# Reading an interface: a minibinder on an Oceanicoccus hydrolase fold

The surface covered by this binder combined a nonpolar patch, several exposed loops and a charged rim. It belongs to an alpha/beta hydrolase fold-5 domain-containing protein from Oceanicoccus, and the binder was a helical miniprotein of 65 residues.

Target sequence: MVAGAAFSFGWLGNELTTKTHASEEALASLASSDAVVISEQRWITFTPTSKVPKTGFIFYPCALCDARGFAPLLKEIAATGFLVVLVPMPSNFAIFDADRALEVKQTFPAIEHWVIGGHSMGGGSSAMFLHSHPDNTDGLLMWDSFTYESYNISEQSLPVLTIYGDSHHSPERPAQFEEAKQYMPPHARYQVIAGGDHFQFGHFRAEDIAHRTTATIPREQQHQQIIAHSVAFLTAIEQGTR

Starting binder: EKMTKSELKKFVKILLKFFAGFDEEVADVLKEPKNQEEIEKAVDDNSSKEDIIKVIEKILKENLK

Backbone model:
């Protein structure tokens, strides 16, 4: 007879706080390859095999998303020579554990340069982390995200890149995004992906995002641009060219 | 760690702003008067972020398909 604890809703609770599920392709991408070793322990860690990485990227996922939906993009970034640490969050809400990056950095003491970032709420939570720990990382890399007055980082000196799509479902988002720039460092860079949308920053089930998809470019095209700009930013941080 | 009532209200406001820009269905659910009243009662009755999180999770589980 199976004990009632085997059917506890602990694992179902994670499913019940997942609105946006990782695609089959994203789940399949979690298999290690010749280029990237993947470890799924406290976090999902993508380790390049081509070199011992000197730069790490801590990634906070969006609200109510399966974090694994970012695996295809993060795996490709890691393959270029960076340690990538994907941090699944309590109940899929990154703002509930924004300080987790402190423990990540302690876990990988050989990493010389750290970049924090994330998608949507995960990006906002990375700004929350930096607000509480000024200049604690060497860069901030946001995917379709922003911060707000309560977590103003405008006086921090670290390099910042925000990659964003210009195809919106919500008519209010462009104004929110523009308003939020005052809370970012004035040297922050903003890289648009023409025709990109919010949910194509990950690799999610079509049925979960179909009614909110506004992209005018294919997902693969958006992903390649995200990867290229992210890799360029991480490379500049590692080289000190900001 | 414990937060003041004012800090908890600000936290909820920040969350709603994020969802309004990125996930209107979640934002709409949380903005409904009954759900706002339940969140406000939890803020009044509780002094921890964890208790407010549990209330928000309950609301979302009951109202999202």

At the start, the binder's helix 1 lay across the target's F93, I95, F96, M121 and Y148. The following loop and helix 2 approached the target's K19 and R212, while helix 4 reached its L16, S91 and F96. All structures and binding outcomes here are predictions, with no experimental measurements behind them. Each step made one or more replacements in the best design so far.

## 1. D23L

The binder's loop residue D23 formed salt bridges with the target's K19 and R212. Following D23L, predicted binding was reduced, and the starting design stayed.

The variant could not be placed reliably on the target. Leucine has neither a charge nor a hydrogen-bonding side chain, which probably made it a poor neighbor for two basic residues.

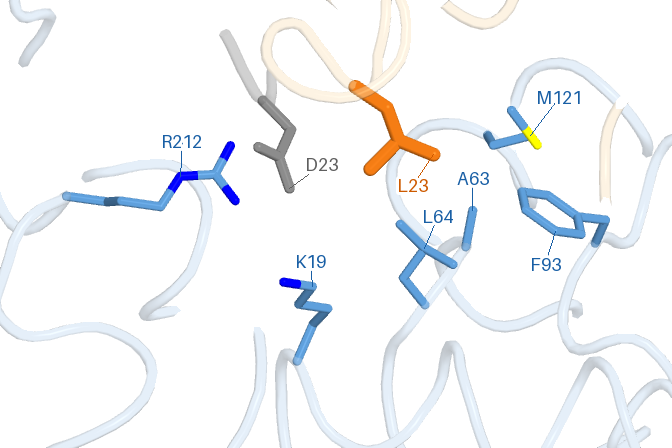
D23L near target K19 and R212, with the old side chain gray, the new one orange and target residues blue. Only one of the repeated predictions is pictured each time, with dashes for its possible hydrogen bonds; some don't hold up in repeat predictions, and the text doesn't count them.

## 2. D23L+I53A+E57Q

Here D23L came with two replacements in helix 4, where I53 rested on target F96 and E57 hydrogen-bonded to target S91. The variant was predicted to bind worse and was dropped.

Again no dependable pose emerged. D23L alone had already had this effect, so the step showed only that its companions did not rescue it.

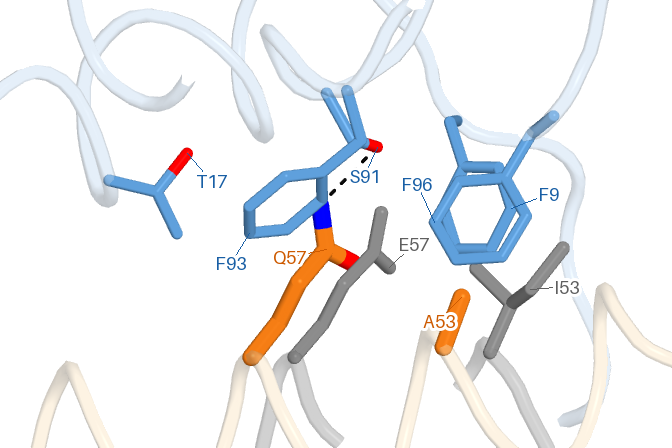
E57Q and I53A, shown with target T17, S91, F93 and F96.

## 3. I14F+F19Y+D23Y

In helix 1, I14 touched target Y148 and Y151, and F19 touched target A63, F93 and M121. D23 bridged to the basic pair. According to the structural model, I14F+F19Y+D23Y left binding about the same, and it was not kept.

The larger F14 additionally reached target G124, M128 and T147, whereas Y19 only grazed target L64 and N92. Y23 hydrogen-bonded to the backbone of target A63 and lay against target F199. Gains and losses may have cancelled. In this combination, at least, position 23 could do without a charge.

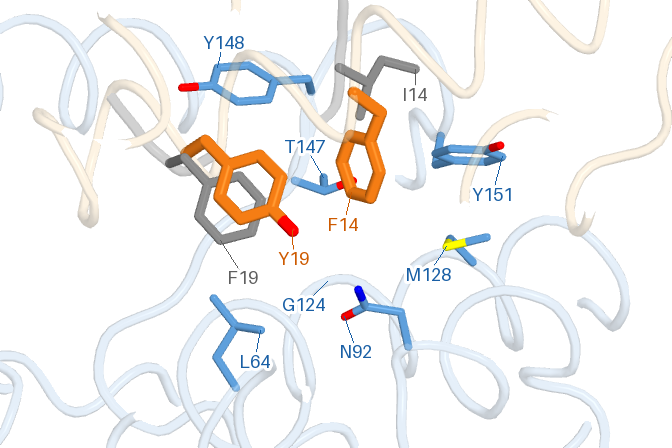
I14F and F19Y, shown with target L64, N92, M128, Y148 and Y151.

## 4. F18V+F22E+I53V

F18 in helix 1 packed among target S120, M121, G124, F146 and Y148. The loop's F22 met target F146, R173 and H198, and I53 met target F96. Relative to the best design so far, these replacements seemed to leave predicted complex formation unaffected, and were set aside.

The binder shifted. V18 touched target I95 and Y148, E22 hydrogen-bonded to target S120, and V53 stayed on target F96. Two aromatic rings had gone without evident cost, perhaps because the new pose supplied other contacts.

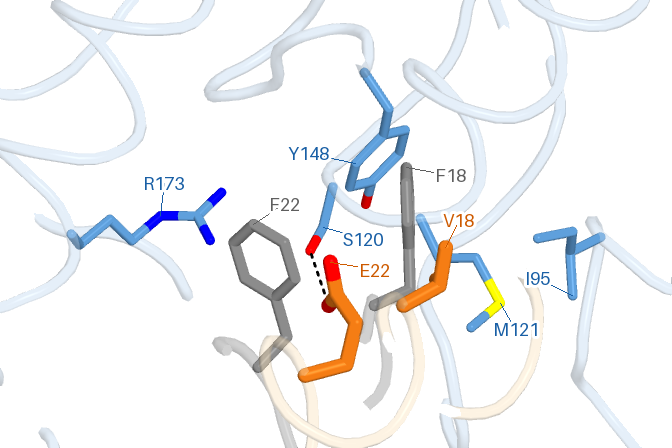
F22E and F18V near target I95, S120, M121 and Y148, with the old binder laid onto the new pose.

## 5. F22N+I53A+K61D

Alongside F22 and I53, with their contacts as above, this step replaced K61 in helix 4, which leaned on target L16. Predicted binding held about level, so the starting design remained.

N22 hydrogen-bonded to target R173 and H198, A53 touched target F93 and F96, and D61 found no lasting partner. Polar contacts may have substituted for ring packing at position 22, although the individual effects could not be separated.

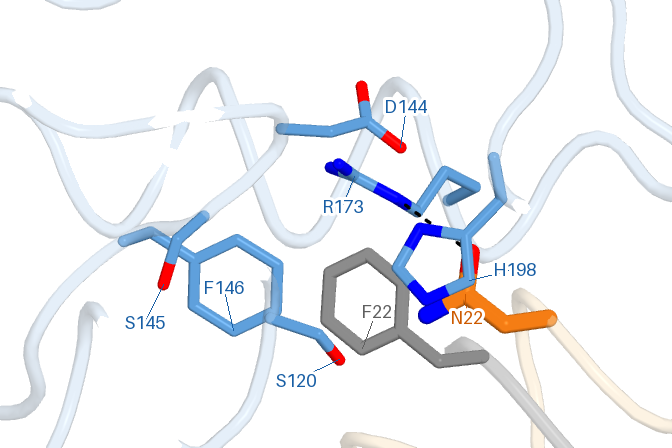
F22N, shown with target F146, R173 and H198.

## 6. F18N+I53A+E57W

The old residues were F18, lodged beside target M121 and Y148, I53 on target F96, and E57 at target S91. If tested, this variant should come out ahead, the prediction said, and it became the best design so far.

N18 hydrogen-bonded to target Y148 and the backbone of target M121. A53 touched target F93 and F96. W57 lay along target L16, T17 and T18, hydrogen-bonding to the L16 backbone. Elsewhere, binder K17 and E25 gained salt bridges to target E179 and R212, respectively. Matching exposed backbone with polar groups plausibly helped, but no single replacement could be credited.

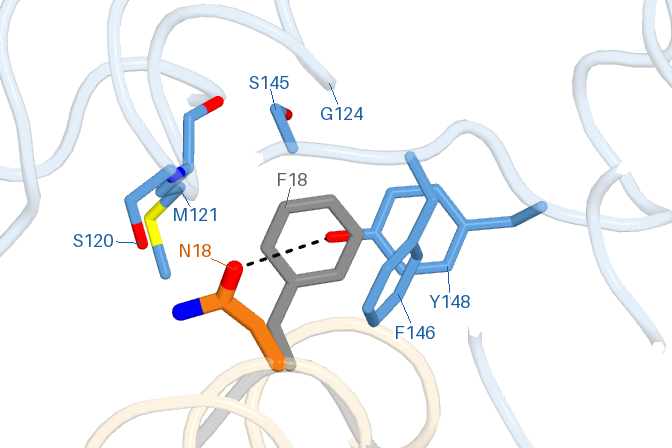
F18N, shown with target S120, M121, F146 and Y148.

## 7. D23L

In the new design, binder D23 formed a salt bridge with target R212. Following D23L, predicted binding was greatly reduced, and the replacement was discarded.

No reliable pose was found. The improvements elsewhere apparently could not offset a purely nonpolar side chain at this charged rim.

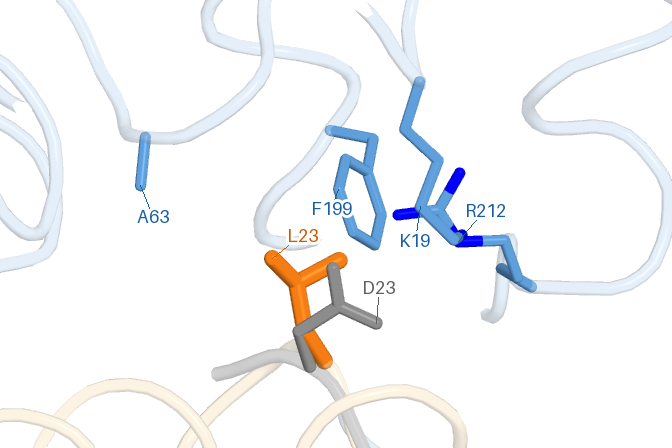
D23L near target K19 and R212, with the variant laid onto the earlier design's pose.

## 8. K49T

K49 in helix 4 packed against target F96 and hydrogen-bonded to its backbone. The K49T variant brought no predicted gain or loss and was not adopted.

Threonine kept the packing without the hydrogen bond, while binder A53 lost touch with target F96. The lysine's bond therefore seemed dispensable, as solvent-exposed hydrogen bonds often are.

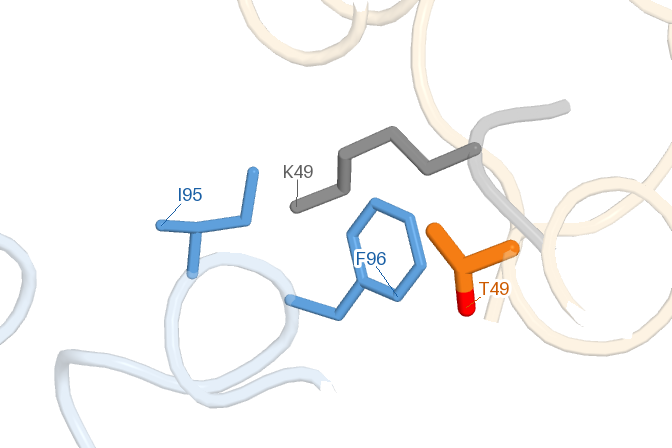
K49T, shown with target I95 and F96.

## 9. W57H

Binder W57 covered target L16, T17 and T18 and bonded to the L16 backbone. According to the structural model, W57H increased binding, and it was carried forward.

H57 packed against target T17 and F93 and hydrogen-bonded to the backbone of target S91. The smaller ring may have fitted better between these two loops while still offering a polar nitrogen. The gain came even though binder N18 lost its bond to the target M121 backbone.

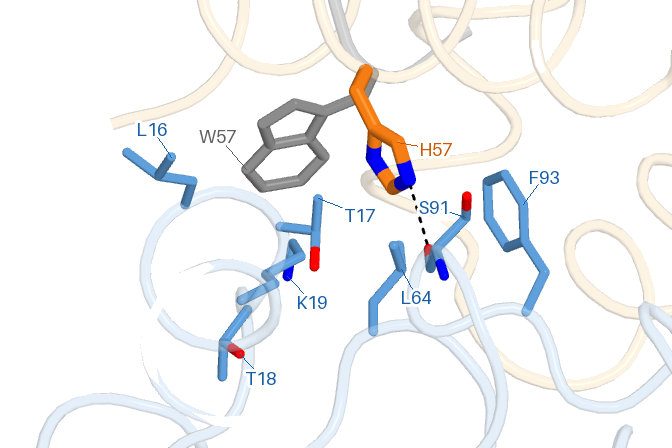
W57H, shown with target L16, T17, S91 and F93.

## 10. D23L

Binder D23 now bridged to both target K19 and R212 again. Relative to the best design so far, D23L seemed to strongly disfavor complex formation in the model, and aspartate was retained.

Once more the binder had no trustworthy placement. Recurrence across different backgrounds suggested a local mismatch between leucine and this site.

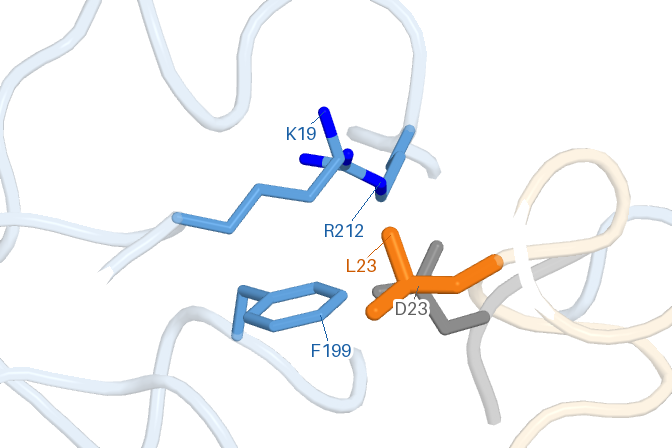
D23L, shown with target K19, F199 and R212.

## 11. F22M

Binder F22 lay against target D144, S145, F146, R173 and H198. With F22M, predicted binding held about steady, and phenylalanine stayed.

M22 touched target R173, H198 and F199. A flexible nonpolar chain could apparently stand in for the ring, consistent with the earlier tolerance of glutamate and asparagine in combinations.

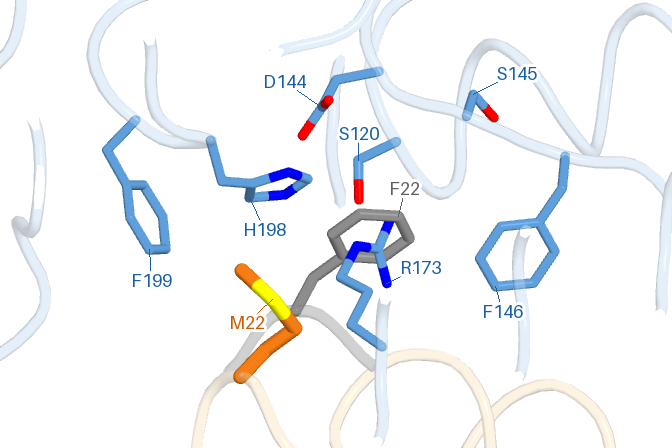
F22M, shown with target F146, R173, H198 and F199.

## 12. L15F+F22H+D23E

L15 in helix 1 sat on target F93, I95 and M121. F22 occupied its site by target F146 and H198, and D23 paired with target K19 and R212. If tested, this variant would be expected to fall far behind the best design so far, so it was dropped.

F15 added target F96, H22 touched target S120, M121, S145 and F146, and E23 bridged to target R212 but not K19. Binder I14, K17 and F19 each lost a contact. The bulkier F15 or longer E23 may have disturbed the seating of helix 1, but the cause was not isolated.

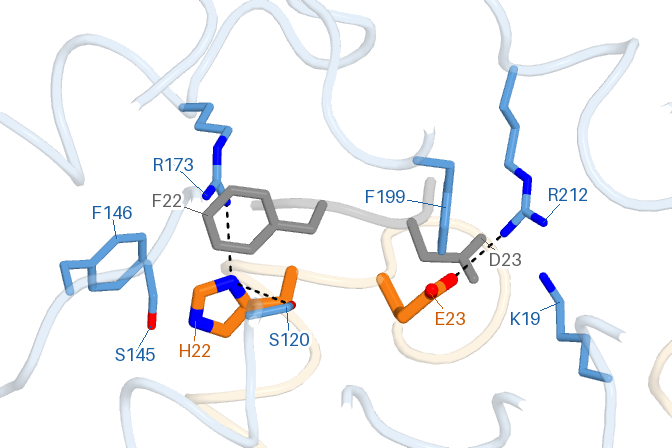
F22H and D23E, shown with target K19, S120, F146 and R212.

## 13. F11Q

F11 in helix 1 rested on target I95 and F96. Following F11Q, predicted binding was enhanced, giving a new best design so far.

Q11 kept both contacts and added target M128. Binder V12 and L15 now reached target F96, and binder E7 hydrogen-bonded to target Y151, although a few contacts farther along the helix were lost. The slimmer glutamine may have let this end of the helix settle closer.

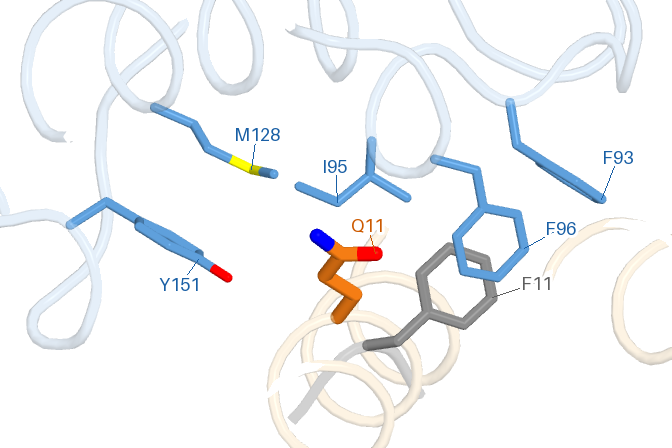
F11Q, shown with target I95, F96, M128 and Y151.

## 14. G21L+F22S+V26W

In the loop, G21 only brushed target H169, S170 and E172, while F22 packed against target R173, H198 and F199. V26 in helix 2 touched target K19 and L64. The variant was predicted to bind far worse and was rejected.

The pose moved. L21 met target F146, S22 made little contact, and W26 added target A63. The contacts recently gained by binder E7 and V12 disappeared. Lost glycine flexibility, lost packing at position 22 or tryptophan's bulk could each have contributed.

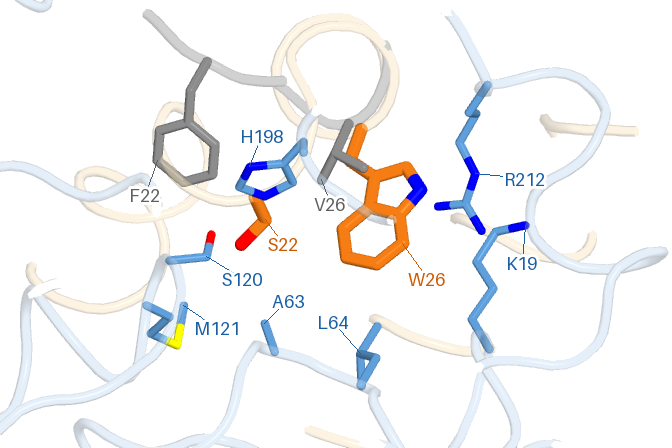
F22S and V26W near target K19, L64 and H198, with the old binder laid onto the new pose.

## 15. H57L

Binder H57 packed against target L16, T17 and F93 and hydrogen-bonded to the backbones of target T17 and S91. According to the structural model, H57L sharply decreased binding, so histidine stayed.

L57 merely skimmed target T17, L64, S91 and N92, and binder E7, Q11 and V12 also lost contacts. Glutamate, tryptophan and histidine had each hydrogen-bonded here, which leucine's side chain cannot do, and this probably loosened the anchor.

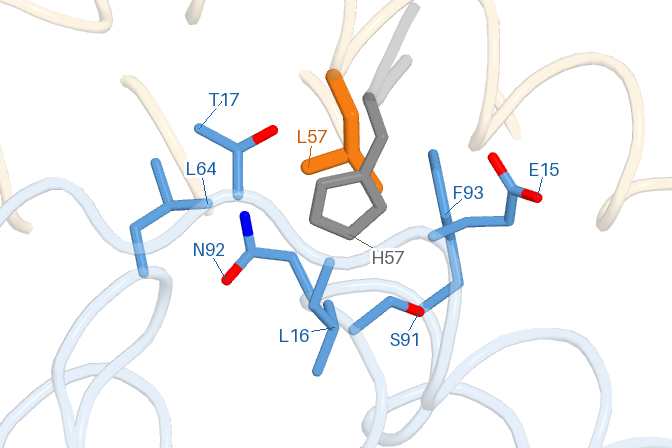
H57L, shown with target L16, T17, S91 and F93.

## What this target wants from a binder

The best design overall came from step 13 and differed from the start by F11Q+F18N+I53A+E57H. It was predicted to bind far better, with a confidently modelled interface.

Final binder: EKMTKSELKKQVKILLKNFAGFDEEVADVLKEPKNQEEIEKAVDDNSSKEDIAKVIHKILKENLK

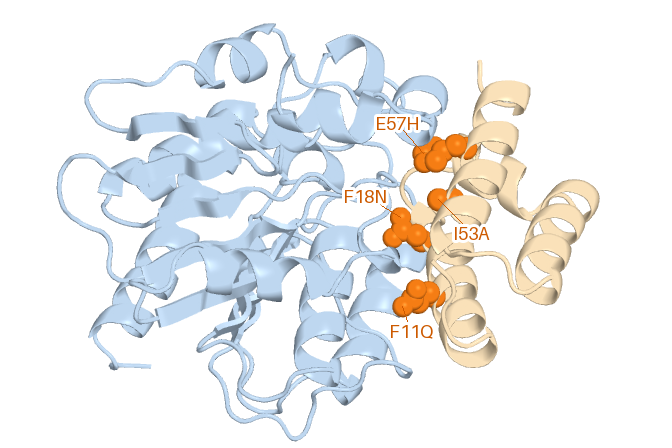
The whole final complex, with the target pale blue, the binder pale orange and side chains that differ from the start as orange spheres.

The predictions favored a nonpolar core of modest side chains. Binder V12, I14, L15, A53 and I56 covered the patch around target F93, I95 and F96, with F19 on target A63 and L64. Glutamine was preferred to phenylalanine at binder position 11. Asparagine at 18 and alanine at 53 belonged to the favored design, though neither was examined alone.

At the edges, the predictions favored polar anchors: histidine at binder position 57, bonded to the backbones of target T17 and S91, and aspartate at 23, facing target K19 and R212 with binder E25 nearby. Position 22 accepted methionine as well as phenylalanine, and 49 accepted threonine as well as lysine.

The clearest things to avoid were leucine at binder position 23 and leucine at 57. The combinations L15F+F22H+D23E and G21L+F22S+V26W, which both reshaped the loop after helix 1 and added bulk nearby, were also strongly disfavored in the predictions.